Side-chain requirements of a helical minibinder for a Pseudonocardia DUF222 protein

The starting design is a 74-residue minibinder whose two helices lie across a largely helical surface of a DUF222 domain-containing protein from Pseudonocardia. All structures and binding effects described here are computed estimates that await experimental testing.

Target sequence: MSTDTTHRHHRQDGRPPVADRVTTALDELTDQFSAVAFERPNSDLAHAVRAERLAMICARRAAWWQLLMARRHRSGLSMLFTRAVIHAANQEQDRARFWRDAAADWRARAERRPTSDAAGAMSNHHDLGIAS

Starting design: GEKKRENILKKLFKFIQKQEKLASKFYKLVFEILKVSGENEERAEELLEQIEELRKIFKKHEKDFRKAIEKLFK

Backbone model:
């Protein structure tokens, strides 16, 4: 566990240890997001896979913000800080949903689904699965 | 067809990069609020307003990109 931890804003007095842990995790996820974004997919399926990985990274960011909010609640938090963290968690959840939807579109293209259904319809598993 | 697809894929790359850059700004604002809350609530409120503005920027960029993606799938 000896690490190459890079300090960012380490000198804050009174800063809870969970905030440092969240900062480190978010920085790591930023590096992961960038690495995936630099990939050059060559097919519709490869685009879907990249979008799924981006969605997972965003969902993990949302979870780290939610952890920070949960721990801040119990340690006498500021109301304004709590509202800011809620905004951050919701934003990352929205990003995760966006990339999940994009991945589904790319997978539908890769499977050569009939595209005459409707513009903007997102692929899902049960749109035609139970036709009597 | 192939040039249209290449142009959209270039926009996708730039969109991904810009979203992550905006996320970094978002994180800095949240941690600045942590630093000043309890000492300067007026400044913390100003920073929260900046966070709300950043969310509007995110929404606009996602909306513009969603329209570009819809063209690719049509």
């Amino acid at each position: 566990m000896s690490t190459d931890t890079t300090h960012r804003h380490h000198r804050q007095d009174g800063r809870p240890p969970v905030a440092d842990r969240v900062t480190t995790a978010l920085d790591e996820l930023t590096d992961q997001f960038s690495a995936v974004a630099f990939e050059r997919p060559n097919s519709d399926l490869a685009h879907a896979v990249r979008a799924e990985r981006l969605a997972m990274i965003c969902a993990r960011r949302a979870a780290w913000w939610q952890l920070l909010m949960a721990r801040r609640h119990r340690s006498g938090l500021s109301m304004l800080f709590t509202r800011a963290v809620i905004h951050a968690a919701n934003q990352e959840q929205d990003r995760a949903r966006f990339w999940r939807d994009a991945a589904a579109d790319w997978r539908a293209r890769a499977e050569r689904r009939p595209t005459s259904d409707a513009a903007g319809a997102m692929s899902n598993h049960h749109d035609l699965g139970i036709a009597s | 067809g192939e040039k249209k697809r290449e142009n959209i894929l270039k926009k996708l790359f730039k969109f991904i990069q810009k979203q992550e850059k905006l996320a970094s700004k978002f994180y800095k604002l949240v941690f600045e609020i942590l630093k000043v809350s309890g000492e300067n609530e007026e400044r913390a409120e100003e920073l929260l307003e900046q966070i709300e503005e950043l969310r509007k920027i995110f929404k606009k960029h996602e909306k513009d990109f969603r329209k570009a993606i819809e063209k690719l799938f049509k």

On the binder's first helix, I16 sits among target F33, A37, L54 and W99, and E20 forms salt bridges with target R61 and R95. Further along, binder Y27, V30 and F31 gather around target W65. The second helix runs back from target L80 to W106, with binder R55 making polar contacts midway. Each design is compared with the reference, the best design so far, which is initially the starting sequence.

With S37A in the binder's connecting loop, predicted affinity roughly matches the reference. Serine only grazes target S78 and F81, and alanine still brushes S78, so little appears to be at stake. The substitution is not kept.

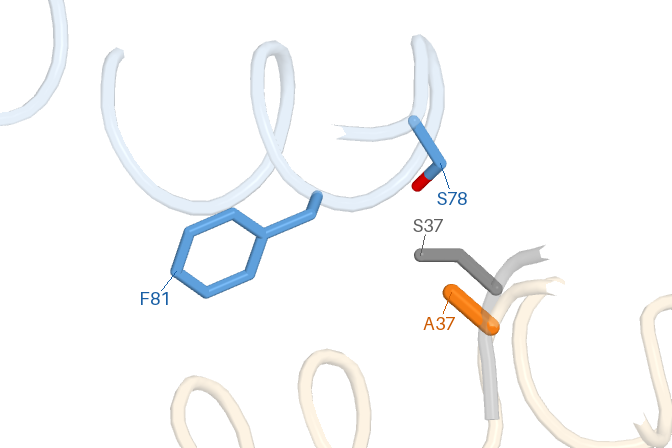
S37A beside target S78 and F81, with the old side chain in gray, the new in orange and target residues in blue. Only one of the repeated predictions is pictured each time, with dashes for its possible hydrogen bonds; the text follows the consensus of the predictions, so the two can differ.

Under K35L/R55Q/F58L, interaction with the target is expected to be strongly disfavoured. Binder R55 hydrogen-bonds to target H87 and Q91 and pairs with D94, whereas the shorter, neutral glutamine retains only H87. Leucine at 58 keeps target Q91 but loses R95, and position 35 has no steady contact either way. The second-helix losses are the likely cause, though their shares cannot be separated.

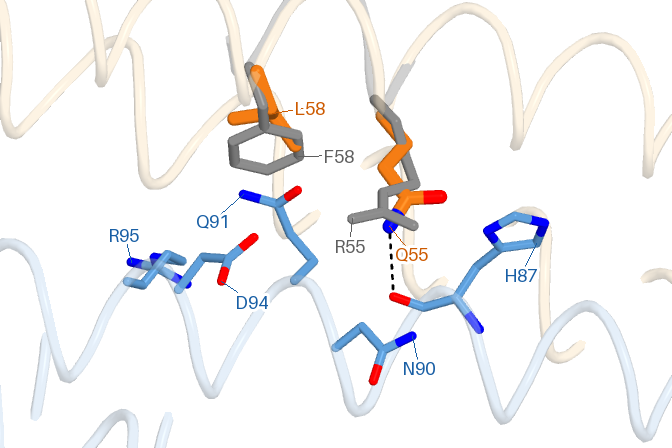
R55Q and F58L with target H87, N90, Q91, D94 and R95.

For I16F/E20I/I51Y, the prediction is far worse binding. The binder cannot be placed reliably, so its new contacts are unknown. Isoleucine at 20 cannot form the salt bridges to target R61 and R95, and the larger rings may crowd the sites of binder I16 and I51, the latter against target A84 and H87.

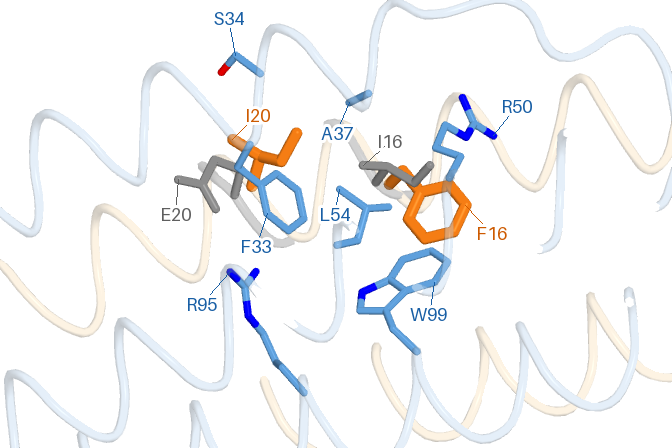
I16F and E20I laid onto the earlier pose, near target F33, A37, L54, R95 and W99.

A44T weakens modelled binding to the target. Threonine fits more closely against target L80 than alanine does, and binder K59 gains a salt bridge to target D94. However, binder R55 loses its hydrogen bond to target H87, and binder I51 leaves target A84. The branched side chain may nudge the second helix out of position.

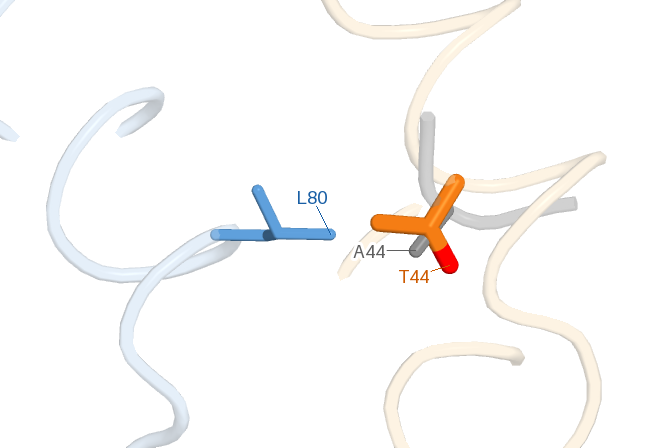
A44T beside target L80.

The F13I/E41Y/K74L design shows essentially unchanged predicted binding and is set aside. Isoleucine at 13 gives up the packing against target F38, tyrosine at 41 firms up a faint contact with target L80, and position 74 stays free. Binder E6 gains a salt bridge to target R40 while binder L12 leaves target W99, so gains and losses may cancel.

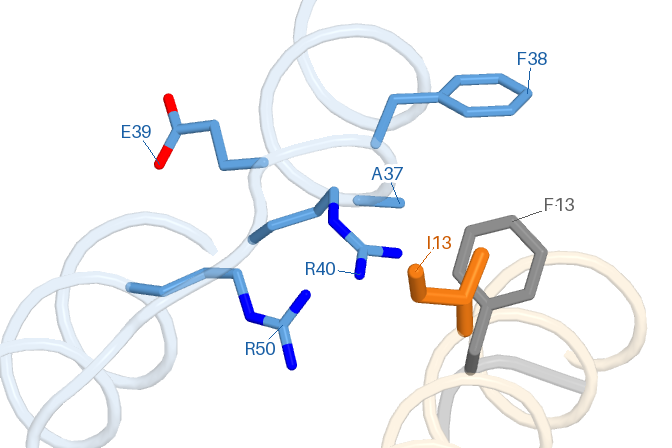
F13I with target A37, F38, E39, R40 and R50.

E20Q/L34V/E62D is predicted to weaken binding greatly. Glutamine at 20 still rests on target F33 but loses the salt bridges to R61 and R95. Valine at 34 keeps target F81, and aspartate at 62 gains its own bridge to target R95. The missing charge at 20 is the most plausible cause, although it is not tested alone.

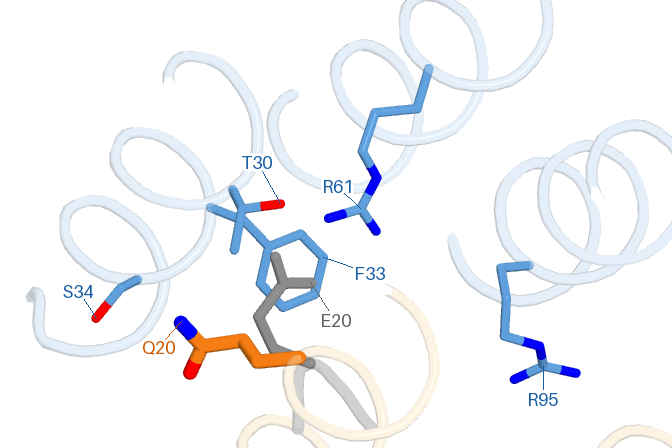
E20Q with target F33, R61 and R95.

With I16V/Q17L/E41I on the binder, computed affinity is about level with the reference, which stands. Valine at 16 loses target L54 but holds F33, A37 and W99. Leucine at 17 meets target F38 as glutamine does, and position 41 still only skims target L80. A slightly smaller nonpolar residue thus seems acceptable at 16.

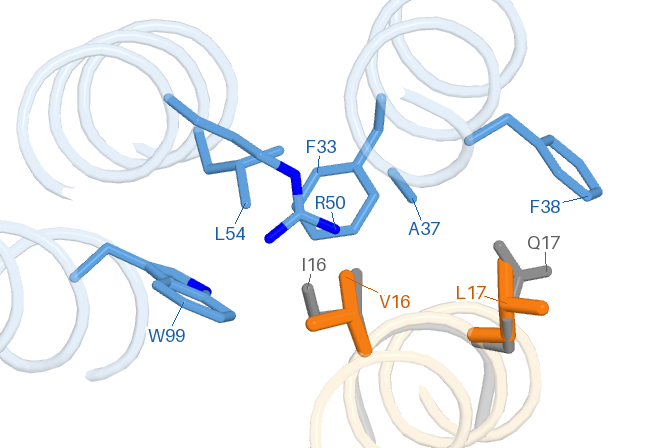
I16V and Q17L with target F33, A37, F38, L54 and W99.

Under I16Q/Q17E/S37H, the modelled interaction is disfavoured. Glutamine at 16 hydrogen-bonds to target R50 and the A37 backbone but gives up F33 and L54. Glutamate at 17 lets go of target F38, while histidine at 37 settles against target S78. The new polar bonds apparently do not repay the lost nonpolar packing.

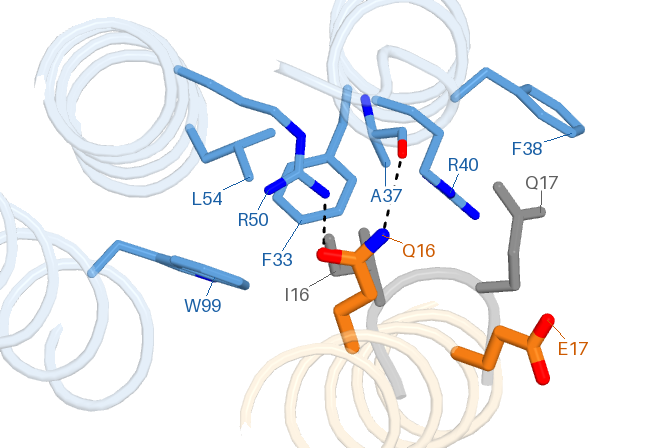
I16Q and Q17E with target F33, A37, F38, R50, L54 and W99.

For K35I/E45R/E62K, the prediction is worse binding. Position 35 remains free, arginine at 45 keeps target L80, and lysine at 62 draws closer to target F98, so the contacts do not explain the result. Two acid-to-base changes may be unwelcome on a surface bearing target R83 and R95.

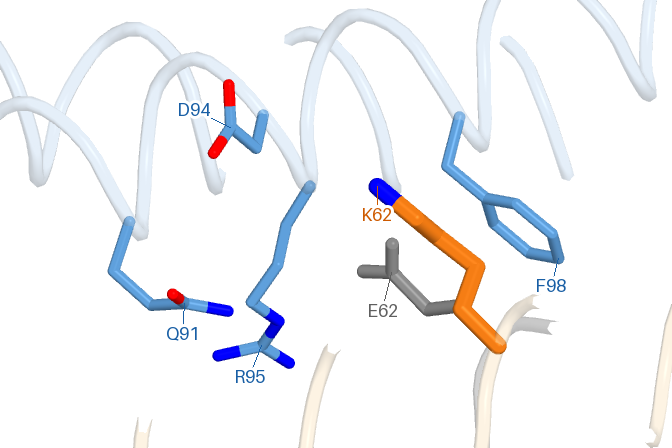
E62K with target Q91, D94, R95 and F98.

E45D weakens computed binding. Aspartate keeps the charge but is one methylene shorter, and the packing against target L80 dwindles to a graze. This suggests that reach matters at binder position 45.

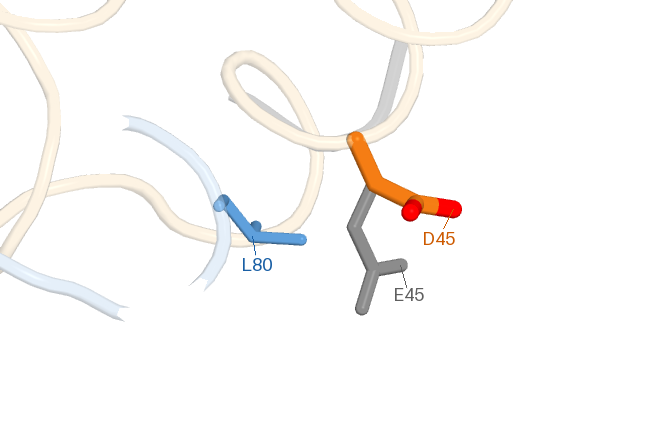
E45D beside target L80.

The R5P/L12R/F31I design shows sharply reduced predicted binding, with no dependable bound arrangement. In the reference, these binder positions respectively pair with target D44, lean on W99 and touch W65. Proline could disturb the helix, arginine could be repelled by target R50, and isoleucine removes an aromatic face, but none can be singled out.

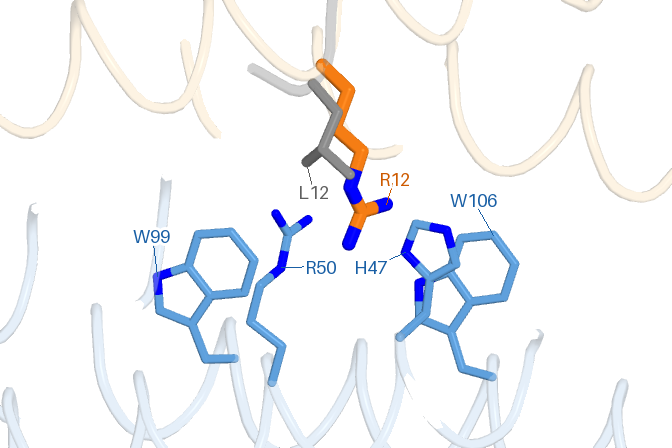
L12R with target H47, R50, W99 and W106.

L48E/F58Y/K74F is predicted to weaken binding severely, and the binder's placement is again too uncertain to read. In the reference, binder L48 lies against target R83 and A84, where burying a carboxylate could be costly. The added hydroxyl at 58, near target Q91 and R95, may contribute, as may the change at the previously free terminus.

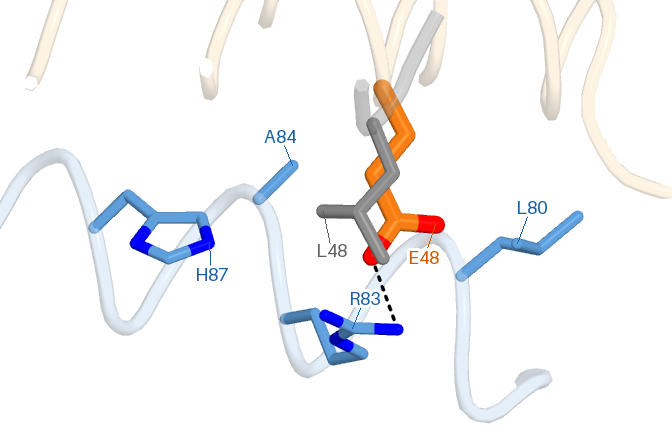
L48E with target L80, R83, A84 and H87.

With E41G on the binder, expected affinity is close to that of the reference, still the starting design. Glutamate and glycine both make only glancing contact with target L80. Together with the earlier tyrosine and isoleucine, this suggests that position 41 is permissive.

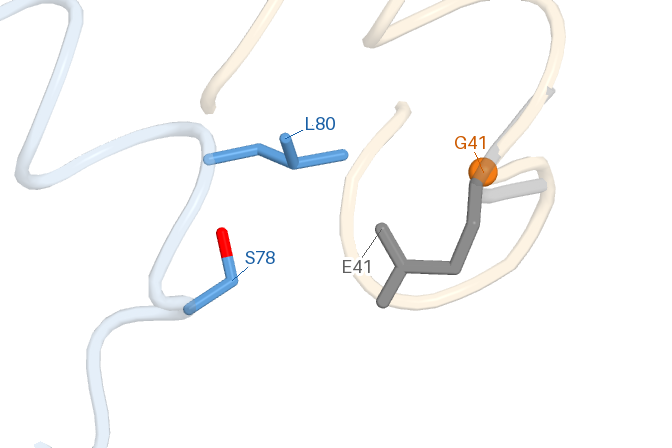
E41G beside target S78 and L80.

Under I16F/I33L/F58L, the predicted interaction is heavily disfavoured. Phenylalanine at 16 trades target F33 for R50, leucine at 33 adds target L80 to F81, and leucine at 58 again loses target R95. Binder R55 also loses its hydrogen bond to target H87. I16F and F58L each appear in an earlier design that fares very poorly, so both are suspect, though neither is isolated.

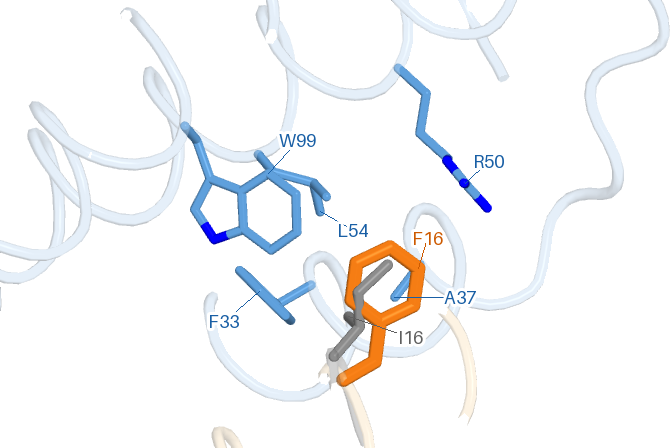
I16F with target F33, A37, R50, L54 and W99.

For F13Q/E52I/F65M, the prediction is better binding, and this design becomes the reference. Glutamine at 13 exchanges packing against target F38 for hydrogen bonds to R50 and the A37 backbone. Isoleucine at 52 rests on target H87, which glutamate scarcely reaches, and methionine at 65 keeps target F98. Both the polar bonds and the added packing could help, but the credit cannot be divided.

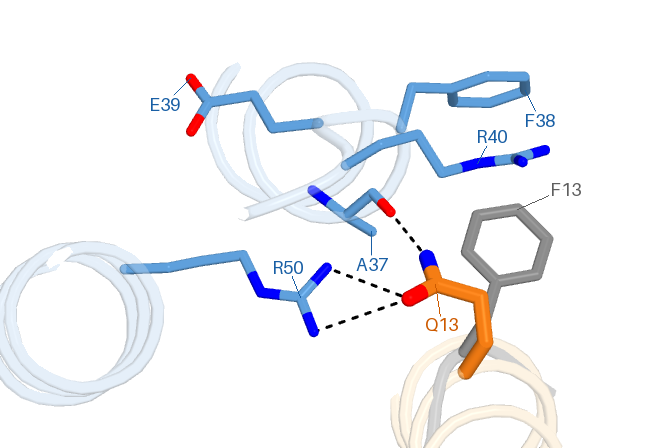
F13Q with target A37, F38, E39, R40 and R50.

R5Y leaves modelled binding about unchanged from the new reference and is not kept. Arginine forms a salt bridge with target D44 but lies near the like charge of target R109. Tyrosine hydrogen-bonds to the former and lies against the latter, plausibly giving up an attraction and a repulsion together.

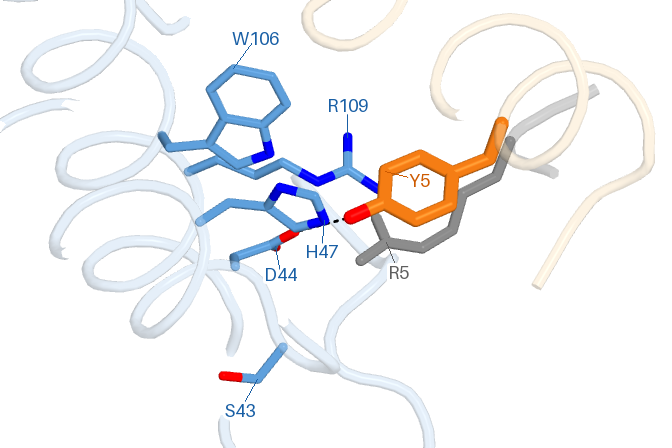
R5Y with target D44, H47, W106 and R109.

The V30I design shows much the same predicted binding, so valine stays. Isoleucine keeps target W65, F81 and A84 and adds A88, while binder I51 loses target A84. There seems to be room for the extra carbon but no net benefit.

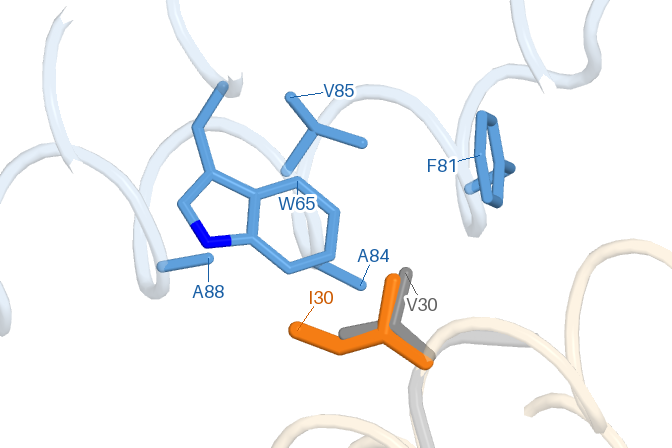
V30I with target W65, F81, A84, V85 and A88.

F31W is predicted to strengthen binding and is carried forward. Phenylalanine touches target W65 and L68, and tryptophan keeps both while extending to A19, V22, T23 and F81. Nearby, binder Y27 exchanges a hydrogen bond to target D27 for bonds to target R61 and E92. The gain belongs to this single substitution, probably because the larger ring fills a mostly nonpolar hollow between target helices.

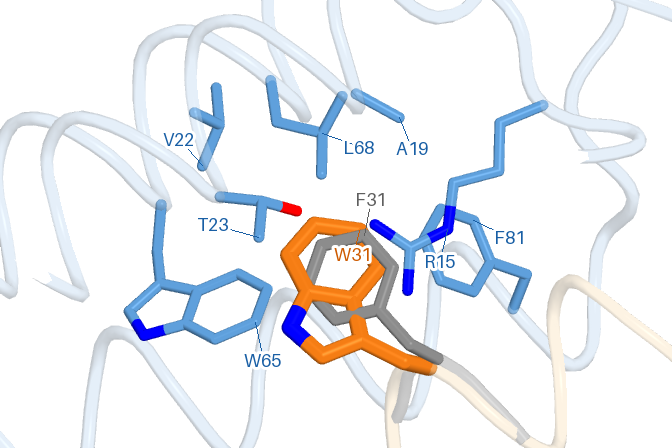
F31W with target A19, V22, T23, W65, L68 and F81.

The best design overall carries F13Q/F31W/E52I/F65M. It is predicted to bind better than the starting design, and its interface is modelled with confidence.

Final design: GEKKRENILKKLQKFIQKQEKLASKFYKLVWEILKVSGENEERAEELLEQIIELRKIFKKHEKDMRKAIEKLFK

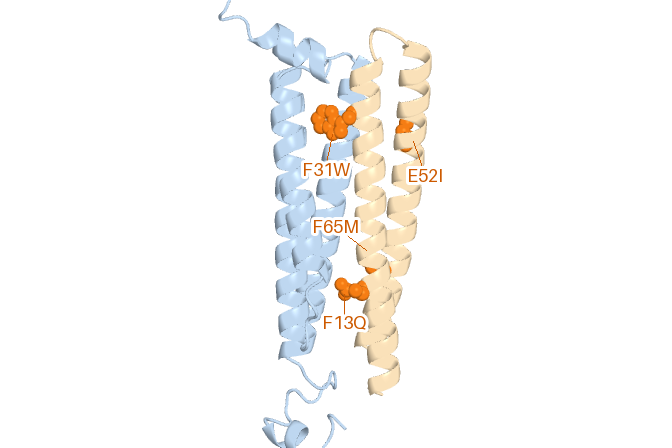
The final complex, with the target in pale blue, the binder in pale orange and side chains that differ from the start as orange spheres.

Against this target, the predictions favour a first helix with tryptophan at 31 in the hollow beside target W65, a compact aliphatic residue at 16 against target F33 and W99, and glutamate at 20 between target R61 and R95. On the second helix, they favour glutamate over aspartate at 45, leucine at 48, arginine at 55 for target H87, Q91 and D94, and phenylalanine at 58. Glutamine at 13, isoleucine at 52 and methionine at 65 are favoured as a set. Of these preferences, only those at 31 and 45 rest on single substitutions. Binder positions 5, 30, 37 and 41 tolerate some variation without predicted gain. The predictions argue against threonine at 44 and, less directly, against an aromatic or polar residue at 16, loss of charge at 20 or 55, a carboxylate at 48, leucine at 58, and basic residues at both 45 and 62.